The target is the minor tail protein.

Target sequence: MDLDMTESLAPKSDQLDAVDLLGGPRTFTIESVSKGNPEQPFNFHLAEFSRVWRPGKSMRRVIVAAWGGKTSAYVGQRVTLYCDPAVQFGGDTVGGTRISHMTGIGKPLKVPLLVKRGKSAIFTVQPLKEAPAPTQAPEPAAWKTKADALQGKTDELRALYMDAQAAGAPQEDLDYIKAQATA

Starting binder sequence: QSIYELIQKFLSYVESGDEDGAKKAFKEIKREYKKAGYDPKYLKVLRKYVARRGYNFFDFDFDDDFDFDQ

A model of the two together, with the target as the first chain:
């Protein structure tokens, strides 16, 4: 069987596609939104992914319902995306990217979306737990307590510092751990 | 080793025309999908994606371990 050389010349995908989510849902932080093209008018730049997310019209309606029409409000928000294998394009079931969870909503968001000519269905998005899930560091006393328990164990204190930093611990706690590691 | 990384490896082989590499990578994806307990019909999305990008000469057996067409 001859190979088709022109297929190897096809550009690499420049966006997040449904296949990128086949390993399960993934949560992303929006760093910025830039203009795309007329077919896909908005590029969502994600902290956790090297390519942009270009939501389709239905998901843009969901975004507007959650966060409003001004893209400046989207920066810093988080969204959980999943592959929906039932999504159709041009009448063919090819799968697509859907939103399951969003920050910035206090209760389930219900958005009517057109699924067929003359038919709509309610699309529901759940709140993404904002502060505490990433959470977040233990209480400030807990970091200091952990550091005290590691007194004299410099390598373990450095590891604790990196864990606290990654968890978003207050600067006071980071400074405390650092002081214990240099003592 | 993540399923995401395996899919990217597979797509890289497909895009470069390396059929043997692509077949090996796809077997690994199927193995990990089965191990993780994911719904195998999701791998139809991967088949459709590859076909729409013009790589239909790599008509892999997406069905042999998961029976996608039942």
């Amino acid at each position: 069987m001859d190979l088709d050389m022109t297929e190897s010349l096809a550009p690499k995908s420049d966006q997040l596609d449904a296949v990128d989510l086949l390993g399960g849902p993934r949560t992303f932080t929006i760093e910025s939104v830039s203009k795309g093209n007329p077919e896909q008018p908005f590029n969502f730049h994600l902290a956790e992914f090297s390519r942009v997310w270009r939501p389709g019209k239905s998901m843009r309606r969901v975004i507007v319902a959650a966060w409003g029409g001004k893209t400046s409000a989207y920066v810093g928000q988080r969204v959980t995306l999943y592959c929906d294998p039932a999504v159709q394009f041009g009448g063919d079931t090819v799968g697509g990217t859907r939103i399951s969870h969003m920050t910035g909503i206090g209760k389930p968001l219900k958005v009517p979306l057109l699924v067929k000519r003359g038919k709509s269905a309610i699309f529901t998005v759940q709140p993404l737990k904002e502060a505490p899930a990433p959470t977040q560091a233990p209480e400030p006393a807990a970091w200091k307590t952990k550091a005290d328990a590691l007194q004299g164990k410099t390598d373990e204190l450095r590891a604790l510092y990196m864990d606290a930093q990654a968890a978003g611990a207050p600067q006071e706690d980071l400074d405390y751990i650092k002081a214990q590691a240099t003592a | 080793q993540s399923i995401y990384e395996l899919i990217q490896k597979f797509l890289s082989y497909v895009e470069s025309g390396d059929e043997d590499g692509a077949k090996k990578a796809f077997k690994e994806i199927k193995r990990e999908y089965k191990k993780a307990g994911y719904d195998p019909k999701y791998l139809k999305v991967l088949r459709k994606y590859v076909a729409r990008r013009g790589y239909n000469f790599f008509d892999f057996d997406f069905d042999d371990d998961f029976d996608f067409d039942q």

All structures and effects on binding described here are computed predictions, not measurements.

The first design puts arginine in place of Glu15 and histidine in place of Tyr42. In the starting binder, Glu15 on helix 1 grazes the target's Lys12, while Tyr42 on helix 3 lies against its Leu22, Cys83 and Pro85. With both mutations, the binder is predicted to bind better. Arg15 rests against Lys12, His42 keeps only Pro85, and the binder's Arg53 trades a backbone hydrogen bond for a salt bridge with target Asp17. That bridge may help, but neither mutation can be credited alone. This design becomes the reference, the best so far, on which later designs build and against which they are judged.

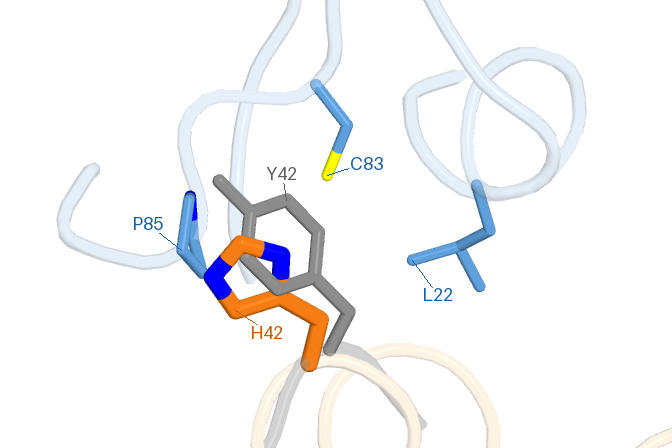
Histidine in place of Tyr42 near target Leu22, Cys83 and Pro85, with the old side chain gray, the new one orange and target residues blue. These views use one predicted model apiece and draw its polar contacts as dashes; the text counts only contacts that most of the models share.

Next comes alanine in place of Tyr33, a helix 2 residue that leans on target Leu22 and hydrogen-bonds to its backbone. The variant's predicted affinity is far below the reference's, and no reliable bound arrangement emerges. A methyl group probably cannot replace either the ring's surface or the hydroxyl's bond, so Tyr33 stays.

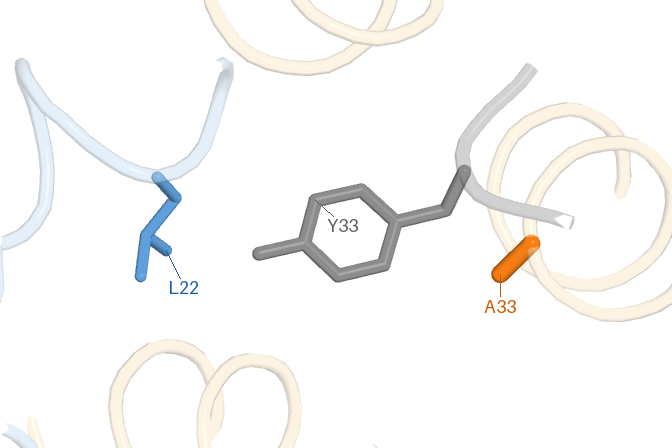
Alanine in place of Tyr33, with target Leu22.

Phenylalanine in place of Ser16 alters a helix 1 position with no lasting target contact. By prediction, this is a wash. The ring finds no steady partner either, which may explain the indifference, although the binder's Arg53 now touches target Ser13. The reference is unchanged.

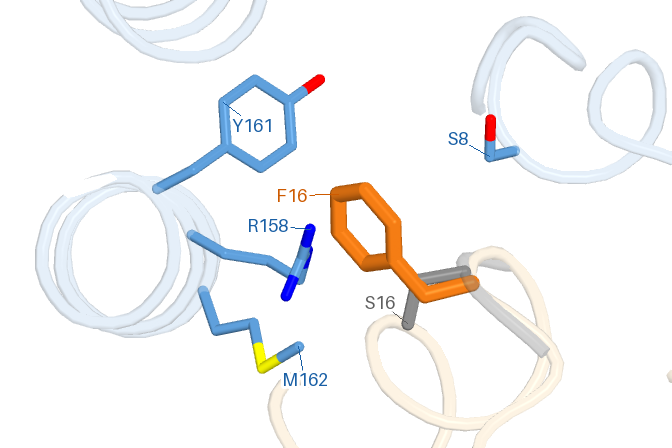
Phenylalanine in place of Ser16, with target Ser8, Arg158, Tyr161 and Met162.

Alanine in place of Val45 shortens a helix 3 side chain nestled among the target's Cys83, Pro85, Val94 and Gly95. With alanine there, the binder is expected to bind far worse, and it cannot be placed with confidence. Losing two methyl groups likely leaves this largely nonpolar patch underfilled. Val45 is retained.

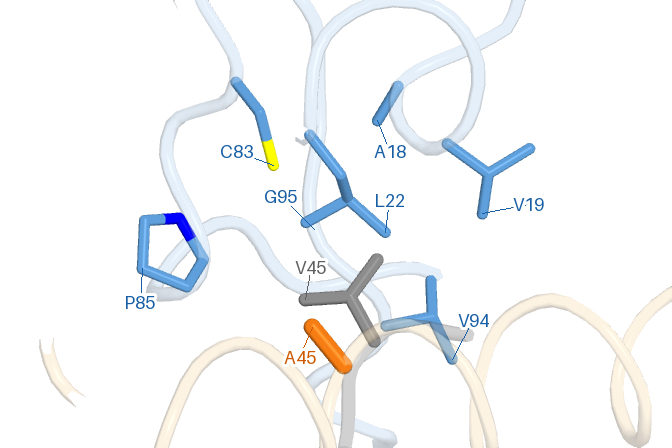
Alanine in place of Val45, overlaid on the reference pose near target Cys83, Pro85, Val94 and Gly95.

The following design has methionine in place of Tyr38, a loop residue that covers target Gly23 and hydrogen-bonds to its backbone. Modelled affinity is about the same as the reference's. Met38 still covers Gly23 without the hydrogen bond, and the binder's Leu46 regains a contact with target Leu22 that the first design lost. The hydroxyl thus seems dispensable, but the reference keeps its tyrosine.

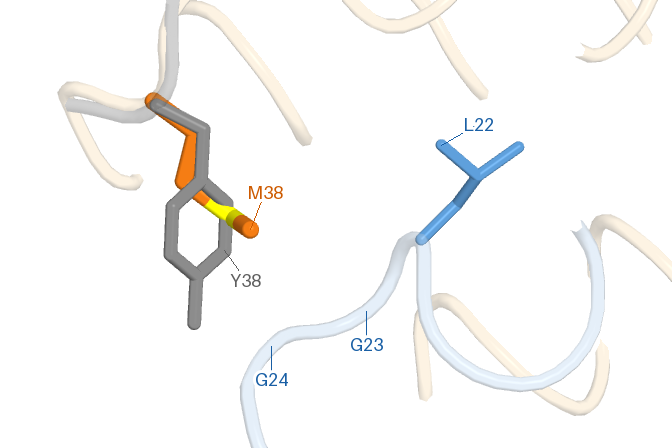
Methionine in place of Tyr38, with target Leu22, Gly23 and Gly24.

Leucine in place of Tyr38, the cover for target Gly23, is paired with phenylalanine in place of Leu11, which brushes target Val19 from helix 1. The prediction is a large setback, with no dependable model of the complex. Phe11 may crowd its surroundings, or branched leucine may fit Gly23 less well than flexible methionine. The causes cannot be separated, and both mutations are dropped.

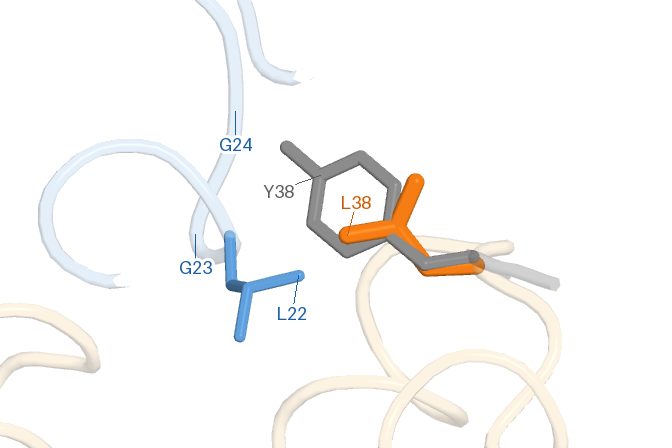
Leucine in place of Tyr38, overlaid on the reference pose near target Leu22, Gly23 and Gly24.

On helix 3, one design combines threonine in place of Tyr49, histidine in place of Arg52 and phenylalanine in place of Arg53. Tyr49 touches target Asp17 and Val19 and hydrogen-bonds to the former, Arg52 lies along Val94, and Arg53 forms the salt bridge with Asp17. So altered, the binder is predicted to bind far worse, and its position becomes uncertain. Removing both polar links to Asp17 while shrinking residue 49 is a plausible cause. None of the mutations is kept.

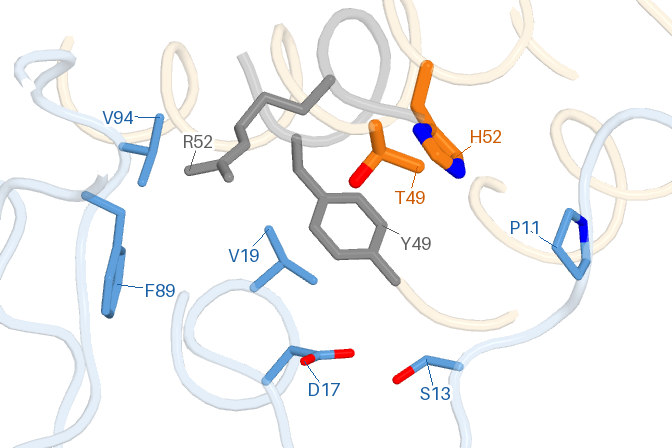
Threonine in place of Tyr49 and histidine in place of Arg52, overlaid near target Asp17, Val19 and Val94.

Another design carries tryptophan in place of Tyr33, leucine in place of Lys48 and leucine in place of Tyr49. The tyrosines engage target Leu22 and the Asp17–Val19 patch respectively, while Lys48 touches Val94 and bonds to the Thr93 backbone. Computed affinity falls far below the reference's, with no trustworthy pose. The leucine side chains cannot hydrogen-bond, and tryptophan places its donor differently from tyrosine, so several anchors may fail together. The reference stands.

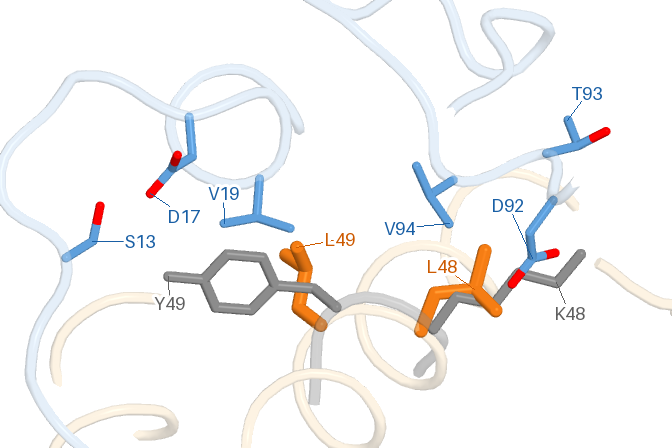
Leucines in place of Lys48 and Tyr49, overlaid near target Asp17, Val19, Thr93 and Val94.

Glutamine in place of His42 replaces the ring that rests on target Pro85. This is predicted to be a setback. Yet Gln42 keeps Pro85, reaches Leu22 and hydrogen-bonds to the Cys83 backbone, and the binder's Leu46 also touches Leu22. These contacts do not explain the loss, though a flat ring may suit proline better than a flexible amide does. His42 remains.

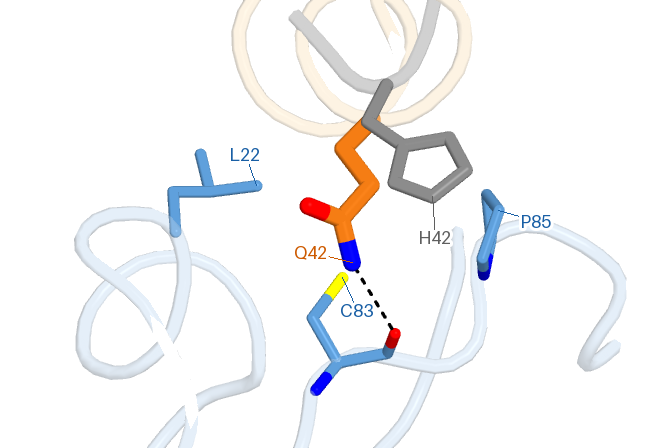
Glutamine in place of His42, with target Leu22, Cys83 and Pro85.

Glycine in place of Tyr38 and lysine in place of Val45 change the residues facing target Gly23 and the patch around Cys83 and Pro85. With this pair, the binder is expected to bind far worse, and no convincing complex forms in the model. Glycine offers no side chain to cover Gly23, and lysine brings length and charge to a site that appears to favor a compact hydrophobe. Either could be responsible, and neither is kept.

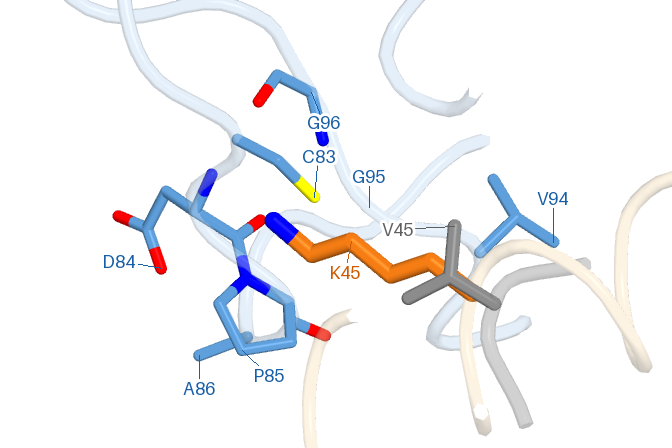
Lysine in place of Val45, overlaid on the reference pose near target Cys83, Pro85, Val94 and Gly95.

The next design has leucine in place of Tyr33, glutamate in place of His42 and glutamate in place of Tyr49, whose rings meet target Leu22, Pro85 and the Asp17–Val19 patch respectively. Its predicted affinity is far lower than the reference's, and its placement is unresolved. Glu49 would probably repel Asp17, although the loss of any of these rings could contribute. The design is set aside.

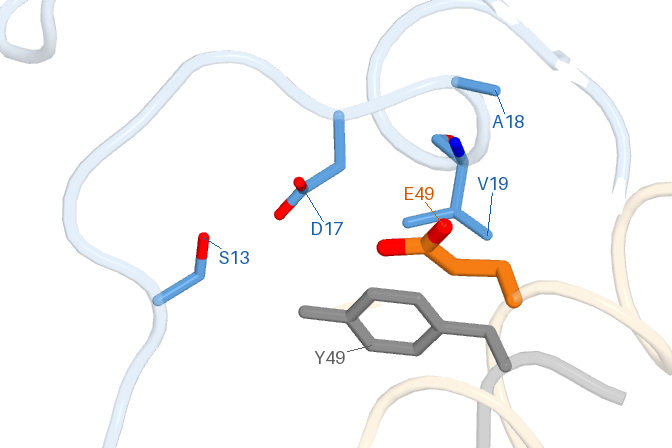
Glutamate in place of Tyr49, overlaid on the reference pose near target Ser13, Asp17, Ala18 and Val19.

Leucine in place of Pro40, which makes no steady target contact, comes with phenylalanine in place of Tyr49, the hydrogen-bond partner of target Asp17. The pair is a predicted improvement. Phe49 still lies against Asp17 and Val19, suggesting that the ring matters more than the hydroxyl. Leu40 stays out of the interface but might affect how helix 3 begins, so the credit is unresolved. This design becomes the reference.

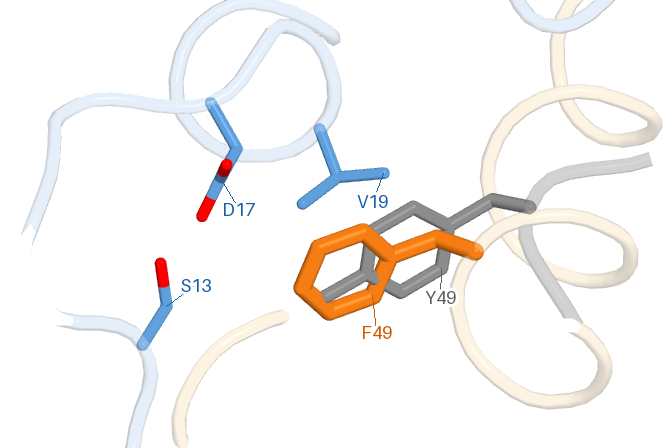
Phenylalanine in place of Tyr49, with target Ser13, Asp17 and Val19.

Phenylalanine in place of Arg15 removes a side chain that touches target Lys12 despite their like charges. With this mutation, the binder is modelled to bind far worse. Phe15 settles against Ala10 and Pro11, the binder shifts, and its Val45 loses target Val94 and Gly95. The ring seems to gain its local contacts at the expense of the fit on helix 3, so Arg15 stays.

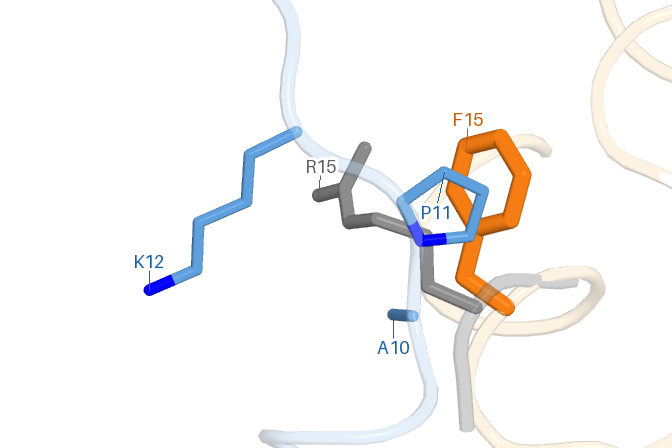
Phenylalanine in place of Arg15, with target Ala10, Pro11 and Lys12.

Valine in place of Leu46 and leucine in place of Phe49 shrink two binder residues that touch target Val19, the latter also meeting Asp17. The variant's expected affinity is lower than the reference's. It docks differently, with Val46 against Pro85 and Leu49 only skimming Ala18, Val19, Cys83 and Pro85. The smaller pair probably fails to hold helix 3 in position and is not carried forward.

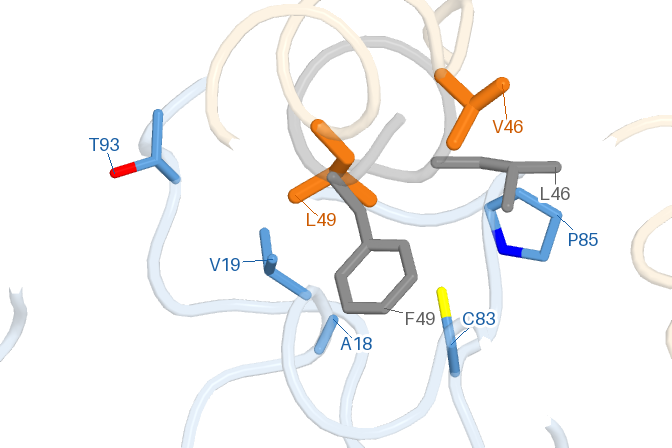
Leucine in place of Phe49 and valine in place of Leu46, with target Ala18, Val19, Cys83 and Pro85.

Lysine in place of Asp64 reverses a charge in the binder's acidic tail, at a position without steady target contact. This is predicted to be an improvement. Lys64 finds no partner either, but the binder's Arg15 and Phe57 gain target Ala10, and Arg53 bonds to the Lys12 backbone, while Lys48 loses its bond to Thr93. The effect appears indirect, perhaps through the tail's charge or shape. The reference now includes Lys64.

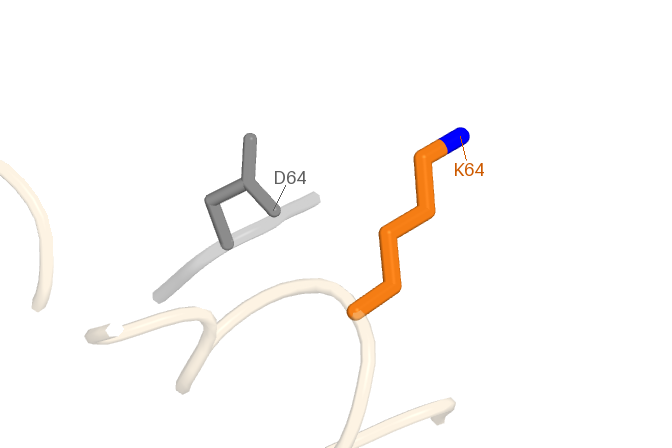
Lysine in place of Asp64, with no target residue close enough to be drawn.

Methionine in place of Leu11, isoleucine in place of Tyr38 and threonine in place of Lys48 arrive together. Leu11 grazes target Val19, Tyr38 covers Gly23, and Lys48 now forms a salt bridge with Asp92 while touching Val94. The resulting binder is predicted to bind far worse, with no well-defined pose. Threonine cannot form that bridge, and isoleucine may fit poorly over Gly23, but no single cause is isolated. The reference is unchanged.

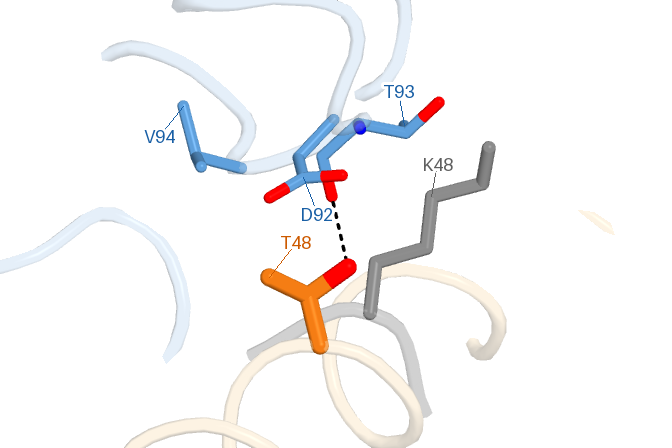
Threonine in place of Lys48, with target Asp92, Thr93 and Val94.

Valine in place of Ile7 trims a helix 1 residue that touches target Leu22. It is joined by arginine in place of Lys24 and lysine in place of Arg47, both at positions without lasting target contact. Computed affinity is higher than the reference's. Val7 now meets Val19, and the binder's Tyr4 gains a hydrogen bond to target Arg51, while Arg24 and Lys47 remain unengaged. Helix 1 may seat better, though the gain belongs to the mutations as a group. All are kept.

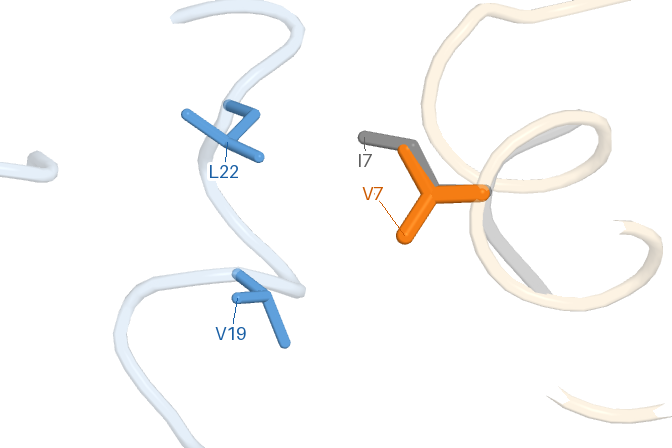
Valine in place of Ile7, with target Val19 and Leu22.

This last design is the best overall, with a confidently modelled interface and far better predicted binding than the start. It differs from the start at Val7, Arg15, Arg24, Leu40, His42, Lys47, Phe49 and Lys64.

Final binder sequence: QSIYELVQKFLSYVRSGDEDGAKRAFKEIKREYKKAGYDLKHLKVLKKFVARRGYNFFDFDFDKDFDFDQ

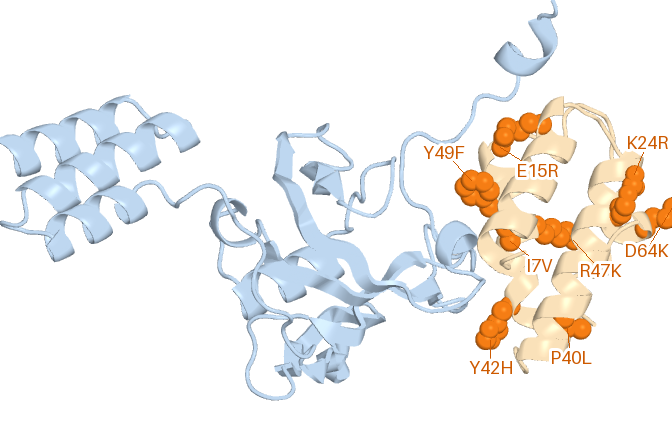
The final complex, with the target pale blue, the binder pale orange and side chains that differ from the start as orange spheres.

For this target, the predictions favor close, largely nonpolar coverage of its Val19, Leu22, Gly23 and the patch around Pro85. The clearest needs on the binder are Tyr33, with its ring and backbone hydrogen bond at target Leu22, and a compact hydrophobe larger than alanine at position 45. Histidine is preferred to glutamine at 42, and position 38 accepts tyrosine or methionine. Combined mutations suggest keeping an aromatic ring at 49, leucine at 46, and long, basic side chains at 48 and 53, near target Asp92 and the loop from Pro11 to Asp17. Tyr4 and Gln8, never varied, hold helix 1 against target Asp20 in the model. Away from the interface, lysine is favored over aspartate at 64. The predictions argue against shrinking the central side chains, placing phenylalanine at 15 and, less certainly, putting lysine at 45 or glutamate at 42 or 49. As Gln42 shows, added contacts alone need not improve predicted binding.